Nanobody Side Chains on an Acidic Helical Surface

A helical surface rich in glutamate, aspartate and glutamine poses a chemical problem: its side chains are well hydrated, and a binder that covers them must make up for the displaced water. Such a site, interspersed with small and nonpolar residues, lies on our target, a hemerythrin-like domain-containing protein from Mycobacteriales. All structures and binding effects here are predictions from modelled interfaces, not measurements.

Target: MDALTYLRQDHESVLGMLEALDGAPADDGARSSGLATYVTNLVIAESQHEAVEEQFFWPAVRDALADGDELADAAIEQEQQGKQLLQKLEDGSPGEPDYQQAIEDFAAAAREHIAYEQDVVWPALSQALSRDELEKLGQKLEAAKKAAPTRPHPHTPPNATVLKTAGMGAAAMDHVRDAVTGRSDKNPPDPQVG

Starting nanobody: QVQLVESGGGLVQAGGSLRLACIASGRTEIIYNDAWFRQAPGKEREFVAAIKWSDGSTYYGESVKGRFTISRDNAKNTVYLQMNRLKPEDTAVYFCAAGVLPSPLLSRPSLYRFWGQGTQVTVSS

The predicted pose of the binder on its target:
């Protein structure tokens, strides 16, 4: 599977979670439990998605495009802002005013960030890389995804060298915490919770 | 979350000037970029101007560069478009837009999450 097809599937999954969250009431007890589960799955999915992008995708963009550093720097800056919002969600609870606000802020940011990748970066990359190069990049992304951190870690520097070392330690700690709390053992819940 | 309301449109003779205003309300602290776009009947939406909140940098479409000026008043949560030396081809509905992320490309409508309803500008010969 080429890198852009692989990342599009991740984007579609995240957008589906965001759409389900658009209709969720903040203070409904039963829906608050389902809301927390959807938000947890969103945090996992986005943390993994952004980590593999920062480790493999953005370096590939820098190497392939004349303006690749500018495009990747902007994307990583956008992702860092998203990580701060994901951290608020990870630390917070349904029913808190800041929790619902962080959901709304993250939804707006994520949709804009996905649009930046799909409308600006991907067309340029697909002109610069061969089909075979995109498939090799996709294999790297797919292989790395399962070991990626499931929490945002906004204070870990977002460069490939640091992510390959400190990010592996953070990812290992996330997976241990997920196993203990049951976060990693379950598929995302049915989207009707919203 | 953020509402944008344009004002200042109207009818003006060629060579004249108008100043559009876009007042933001709600969660305005999340805005990173403001922009103006315009759409003439039967045409695609065209980038006019943008301003970054981080450093005040401004960007202009080629057709308006040197004639139009975008500016921002943080205290009023208002973005302005000063339009000078107006031409009949500037006739359009003008929309303000706001994005919530830093971006190196400000001319793409898809990079803006919040939009006003638009204000009509008509430039007569």
């Amino acid at each position: 599977m080429d890198a852009l097809t692989y990342l599009r599937q991740d984007h579609e999954s995240v957008l589906g979670m965001l759409e389900a969250l658009d209709g969720a009431p903040a203070d409904d007890g039963a829906r608050s439990s389902g809301l927390a589960t959807y938000v947890t799955n969103l945090v996992i999915a986005e943390s993994q998605h952004e980590a593999v992008e920062e480790q493999f995708f953005w370096p590939a963009v820098r190497d392939a495009l004349a303006d690749g550093d500018e495009l990747a720097d902007a994307a990583i800056e956008q992702e860092q802002q998203g990580k701060q919002l994901l951290q608020k969600l990870e630390d917070g609870s349904p029913g808190e005013p800041d929790y619902q606000q962080a959901i709304e802020d993250f939804a707006a940011a994520a949709r804009e960030h996905i649009a930046y990748e799909q409308d600006v970066v991907w067309p340029a990359l697909s002109q610069a890389l061969s089909r075979d190069e995109l498939e090799k990049l996709g294999q790297k992304l797919e292989a790395a995804k399962k070991a990626a951190p499931t929490r945002p870690h906004p204070h870990t520097p977002p460069n490939a060298t640091v992510l390959k070392t400190a990010g592996m330690g953070a990812a290992a700690m996330d997976h241990v915490r997920d196993a203990v709390t049951g976060r990693s053992d379950k598929n995302p819940p049915d989207p009707q919770v919203g | 979350q953020v509402q944008l309301v344009e004002s200042g449109g109207g009818l003006v003779q060629a060579g004249g000037s108008l100043r559009l205003a876009c007042i933001a309300s709600g969660r305005t602290e999340i805005i990173y970029n403001d922009a103006w776009f315009r759409q003439a009947p039967g045409k695609e939406r065209e980038f006019v101007a943008a301003i970054k909140w981080s450093d005040g940098s401004t960007y202009y479409g080629e057709s308006v560069k040197g004639r139009f000026t975008i500016s921002r008043d943080n205290a009023k949560n208002t973005v302005y478009l000063q339009m000078n030396r107006l031409k009949p081809e500037d006739t359009a509905v003008y929309f303000c837009a706001a994005g919530v992320l830093p971006s190196p490309l400000l001319s793409r409508p898809s990079l803006y999450r919040f939009w006003g309803q638009g204000t009509q500008v008509t430039v007569s010969s």

Numbering runs sequentially along each chain, without an antibody scheme. Each round makes one substitution in the nanobody and compares it with the reference, the best design so far.

Round 1 changes I to V at position 30, in CDR1, where isoleucine only grazes the target's D105. The substitution is predicted to diminish binding sharply, and the variant has no reliable docked structure. So faint a contact does not explain the loss.

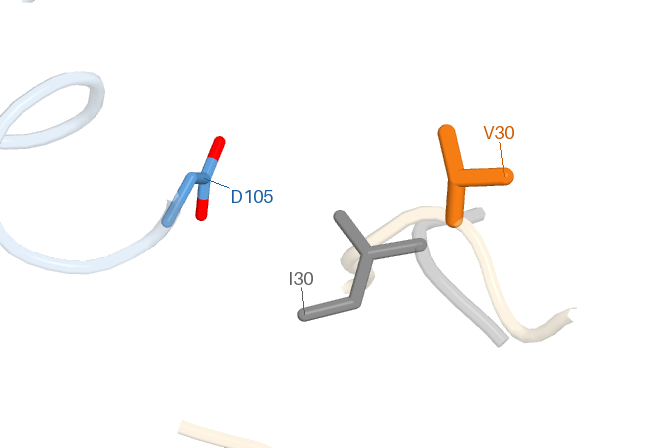
I to V at position 30, overlaid on the earlier pose near D105, with the old side chain gray, the new one orange and the target blue. Each close-up shows one of several predicted models, with close polar atoms joined by dashes; the discussion ignores those that don't recur across predictions.

Round 2 tries L to Y at position 111, a CDR3 leucine resting against the target's Y116. The variant comes out far behind in the prediction, with its placement uncertain. The spot may be shaped for leucine and accommodate a rigid ring poorly.

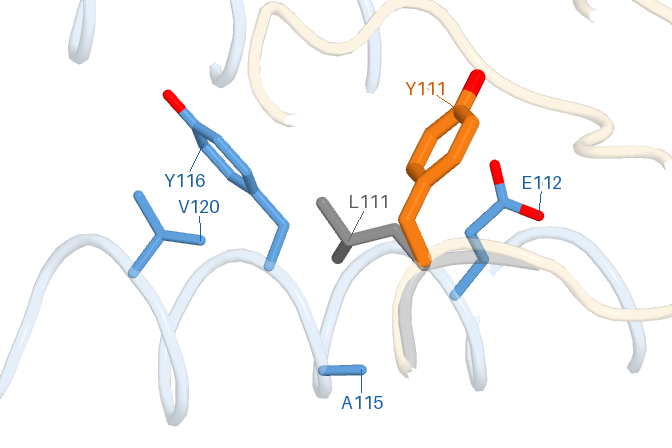
L to Y at position 111, overlaid on the earlier pose near target A115 and Y116.

Round 3 makes R to L at position 108, whose CDR3 arginine hydrogen-bonds to the backbone of target D119. This design underperforms badly in silico and cannot be docked with confidence. Leucine's side chain donates no hydrogen bonds, and the lost positive charge probably suited this acidic surface.

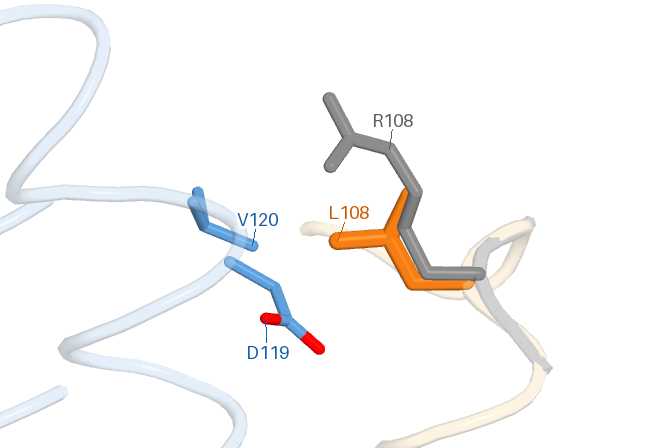
R to L at position 108, overlaid on the earlier pose near target D119 and V120.

In round 4, G to K at position 99 replaces a CDR3 glycine in marginal contact with target E112. Affinity is expected to fall steeply, and no dependable binding mode emerges. Although lysine complements glutamate in charge, the loop may need glycine's small size or backbone freedom.

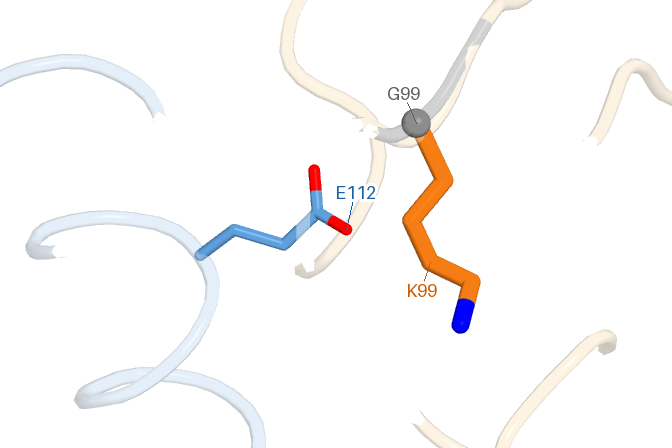
G to K at position 99, overlaid on the earlier pose near target E112.

Round 5 tests P to L at position 104, a CDR3 proline nestled against target E70, A74 and Y116. The result is a much poorer predicted binder, with no settled orientation. Proline restrains the backbone while offering a compact nonpolar surface, and either property may matter.

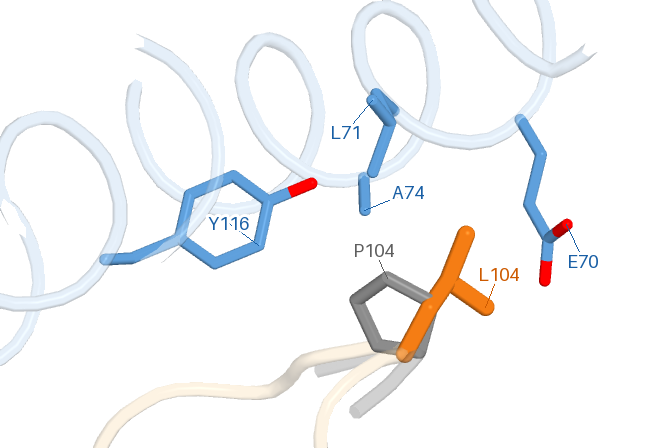
P to L at position 104, overlaid on the earlier pose near target E70, A74 and Y116.

Round 6 takes the same proline, with the same contacts, and makes P to Y at position 104. The prediction puts this variant far behind and leaves its docking unresolved. Neither an aliphatic nor an aromatic replacement serves, suggesting that proline's geometry counts for more than added surface.

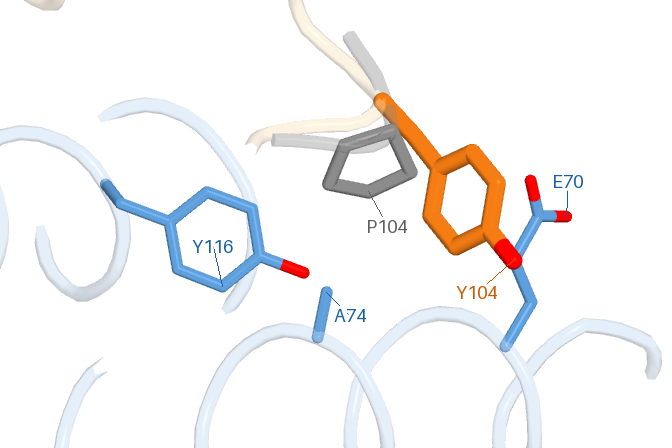
P to Y at position 104, overlaid on the earlier pose near target E70, A74 and Y116.

Round 7 returns to the leucine beside target Y116, with L to F at position 111. Predicted binding drops greatly, and the modelled complex is unreliable. Phenylalanine lacks tyrosine's hydroxyl yet shares its fate, which points to shape more than polarity.

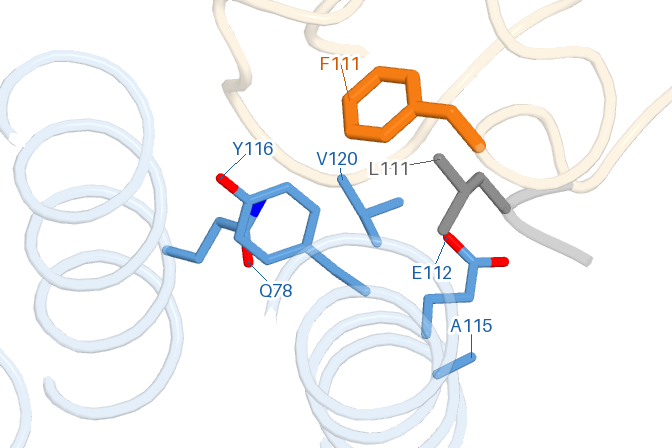
L to F at position 111, with target A115, Y116 and V120.

Round 8 makes L to I at position 101. This CDR3 leucine lies against target Q78, A109, E112 and H113, and its backbone hydrogen-bonds to E112. The isomer underperforms severely in silico, without a trustworthy placement. Branching closer to the backbone plausibly spoils a close fit.

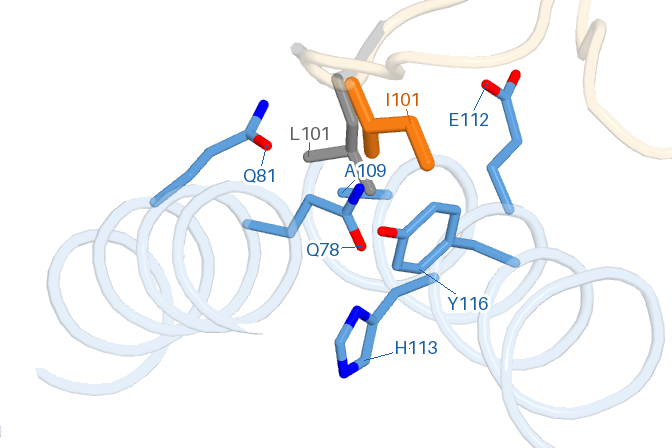
L to I at position 101, with target Q78, A109, E112 and H113.

Round 9 introduces S to I at position 110, where a CDR3 serine hydrogen-bonds to target D119. The change is expected to reduce affinity greatly, and the binding mode becomes uncertain. Isoleucine likely crowds the carboxylate while giving it no polar partner.

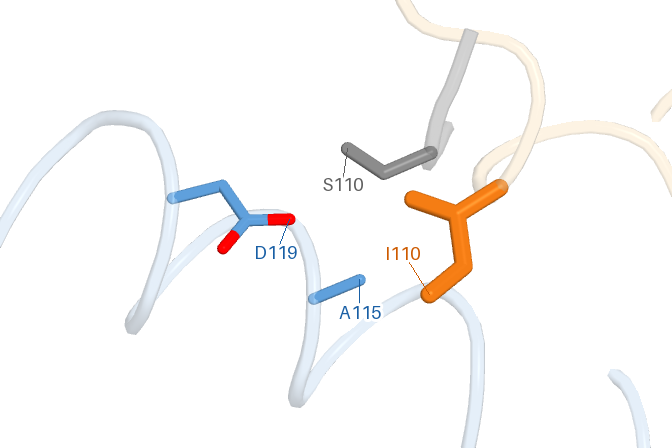
S to I at position 110, with target A115 and D119.

Round 10 tries L to E at position 101, the leucine seated among target Q78, A109, E112 and H113. This is a far poorer predicted binder, lacking a credible docked structure. Glutamate gives up leucine's nonpolar shape and would probably repel E112.

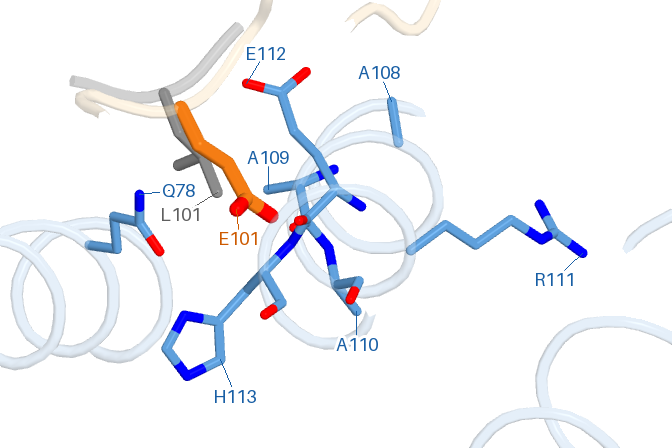
L to E at position 101, overlaid on the earlier pose near target Q78, A109, E112 and H113.

Round 11 makes Y to K at position 32, a CDR1 tyrosine that leans on target Q81 and hydrogen-bonds to it. The substitution is predicted to boost binding, and the variant becomes the reference. Lysine merely brushes Q81. Elsewhere, the binder's Q1 loses its hydrogen bond to the backbone of target E104, and the binder's R113 sits near the like-charged target R111. These contacts do not explain the gain, though added positive charge may favor an acidic site.

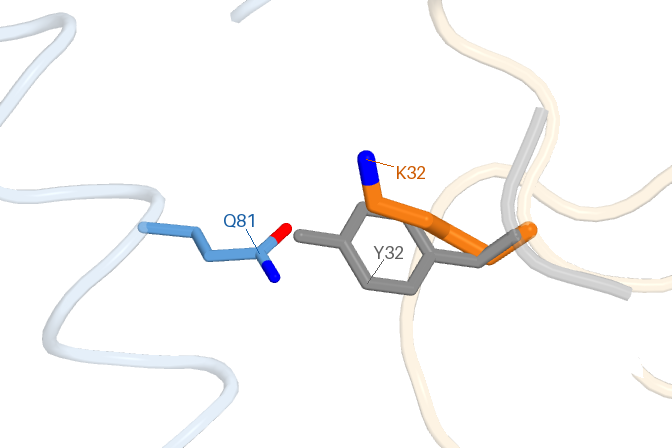
Y to K at position 32, with target Q81.

Round 12, with K32 in place, changes L to M at position 105, a CDR3 leucine touching target V120. The variant comes out ahead in the prediction, so the reference now carries both K32 and M105. Methionine keeps the same partner, and its flexible, unbranched chain may settle against the valine more comfortably.

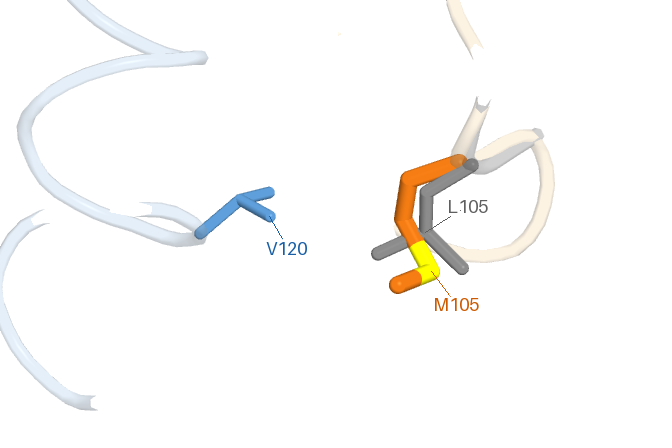
L to M at position 105, with target V120.

Round 13 tests L to I at position 111, where the reference's leucine contacts target A115 and Y116. The variant underperforms by a wide margin in silico. Isoleucine leaves both partners and only skims target E112, while the binder's V100 stops packing against E112. Together with the aromatic variants, this suggests a need for leucine's particular shape.

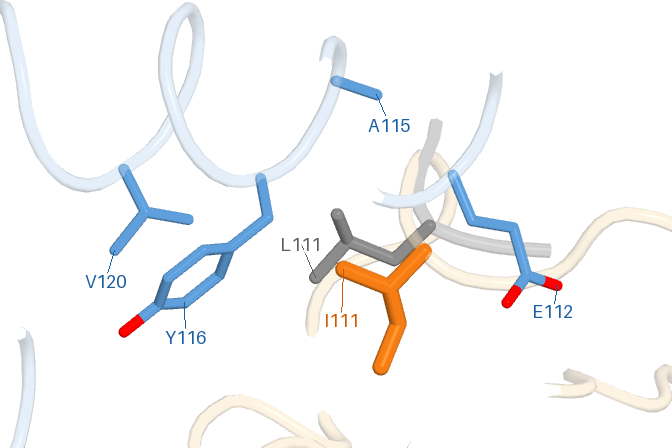
L to I at position 111, with target E112, A115 and Y116.

Round 14 makes S to Y at position 110, replacing the serine bonded to target D119. Binding is predicted to diminish heavily, with no convincing arrangement of the complex. Tyrosine has a hydroxyl but holds it much farther out, so this result and isoleucine's both suggest a need for a small hydrogen-bond donor.

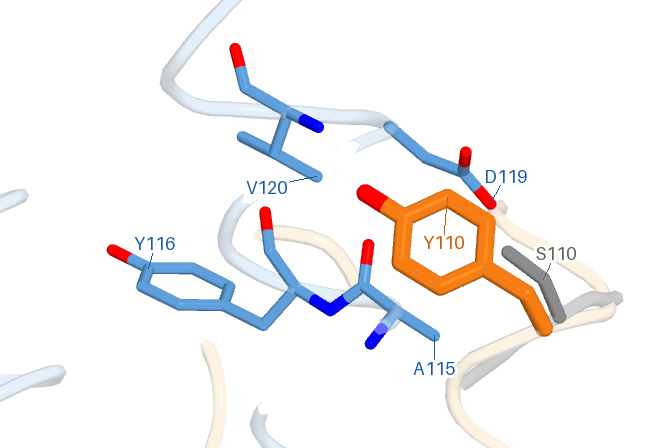
S to Y at position 110, overlaid on the earlier pose near target Y116 and D119.

In round 15, Y to V at position 112 replaces a CDR3 tyrosine at the fringe of target E112. The design falls far behind in the prediction, and its position on the target is unclear. That slight contact offers no explanation, though the ring may support the loop internally.

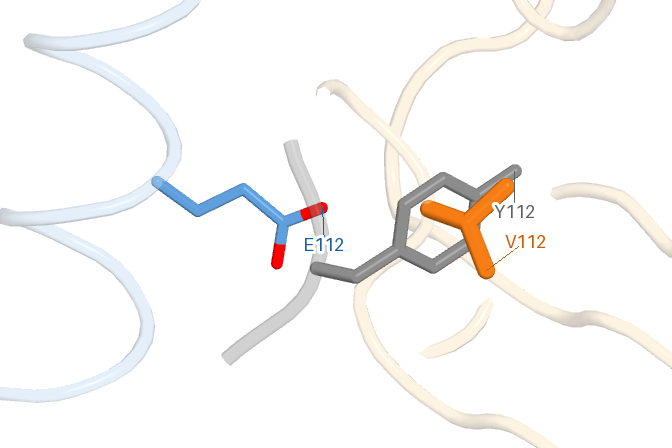
Y to V at position 112, with target E112.

Round 16 tries V to N at position 100. This CDR3 valine covers target A108, A109 and E112, and its backbone hydrogen-bonds to E112. A large reduction in affinity is expected, and docking is inconclusive. The alanines' methyl groups probably offer an amide little in return for shedding water.

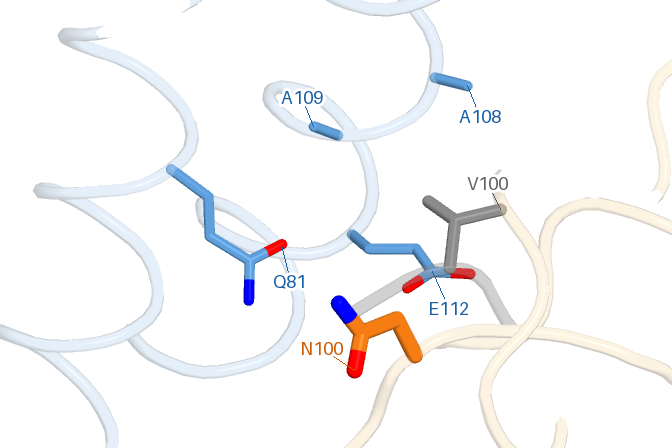
V to N at position 100, overlaid on the earlier pose near target A108, A109 and E112.

Round 17 repeats L to E at position 101 in the updated reference, where leucine also reaches target Q81 alongside Q78, A109, E112 and H113. Again the variant is a much poorer predicted binder with no reliable placement. The preference for leucine thus appears to hold in both backgrounds.

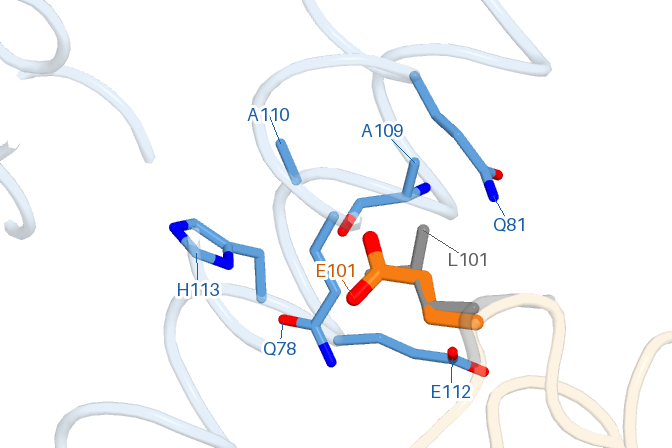
L to E at position 101, overlaid on the earlier pose near target Q78, Q81, E112 and H113.

The best design overall combines Y to K at position 32 with L to M at position 105. It comes out far ahead of the start in the prediction, and its interface is modelled with confidence.

Final nanobody: QVQLVESGGGLVQAGGSLRLACIASGRTEIIKNDAWFRQAPGKEREFVAAIKWSDGSTYYGESVKGRFTISRDNAKNTVYLQMNRLKPEDTAVYFCAAGVLPSPMLSRPSLYRFWGQGTQVTVSS

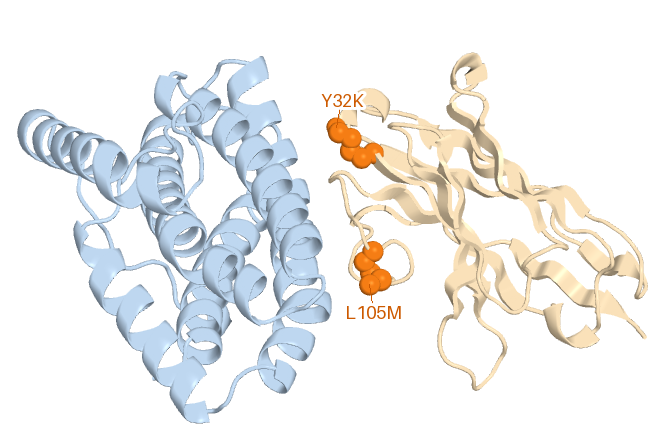
The whole final complex, with the target pale blue, the binder pale orange and the side chains that differ from the start as orange spheres.

For this target, the predictions favor an interface carried by closely fitted CDR3 side chains. The binder's V100 and L101 supply nonpolar surface around target A109 and backbone hydrogen bonds to E112. Compact P104 suits target A74 and Y116, L111 suits A115 and Y116, and flexible M105 suits V120. At target D119, the preferred donors are the binder's small S110 and cationic R108. The binder's Q1, R27, P102 and R113 also contribute contacts, including a salt bridge from R27 to target D105, but remain untested.

The predictions also favor lysine over tyrosine at binder position 32, and keeping I30, G99 and Y112 despite their faint contacts. They weigh against larger side chains at 104 and 110, rings at 111, isoleucine in place of leucine at 101 or 111, leucine at 108, an amide at 100 and negative charge at 101.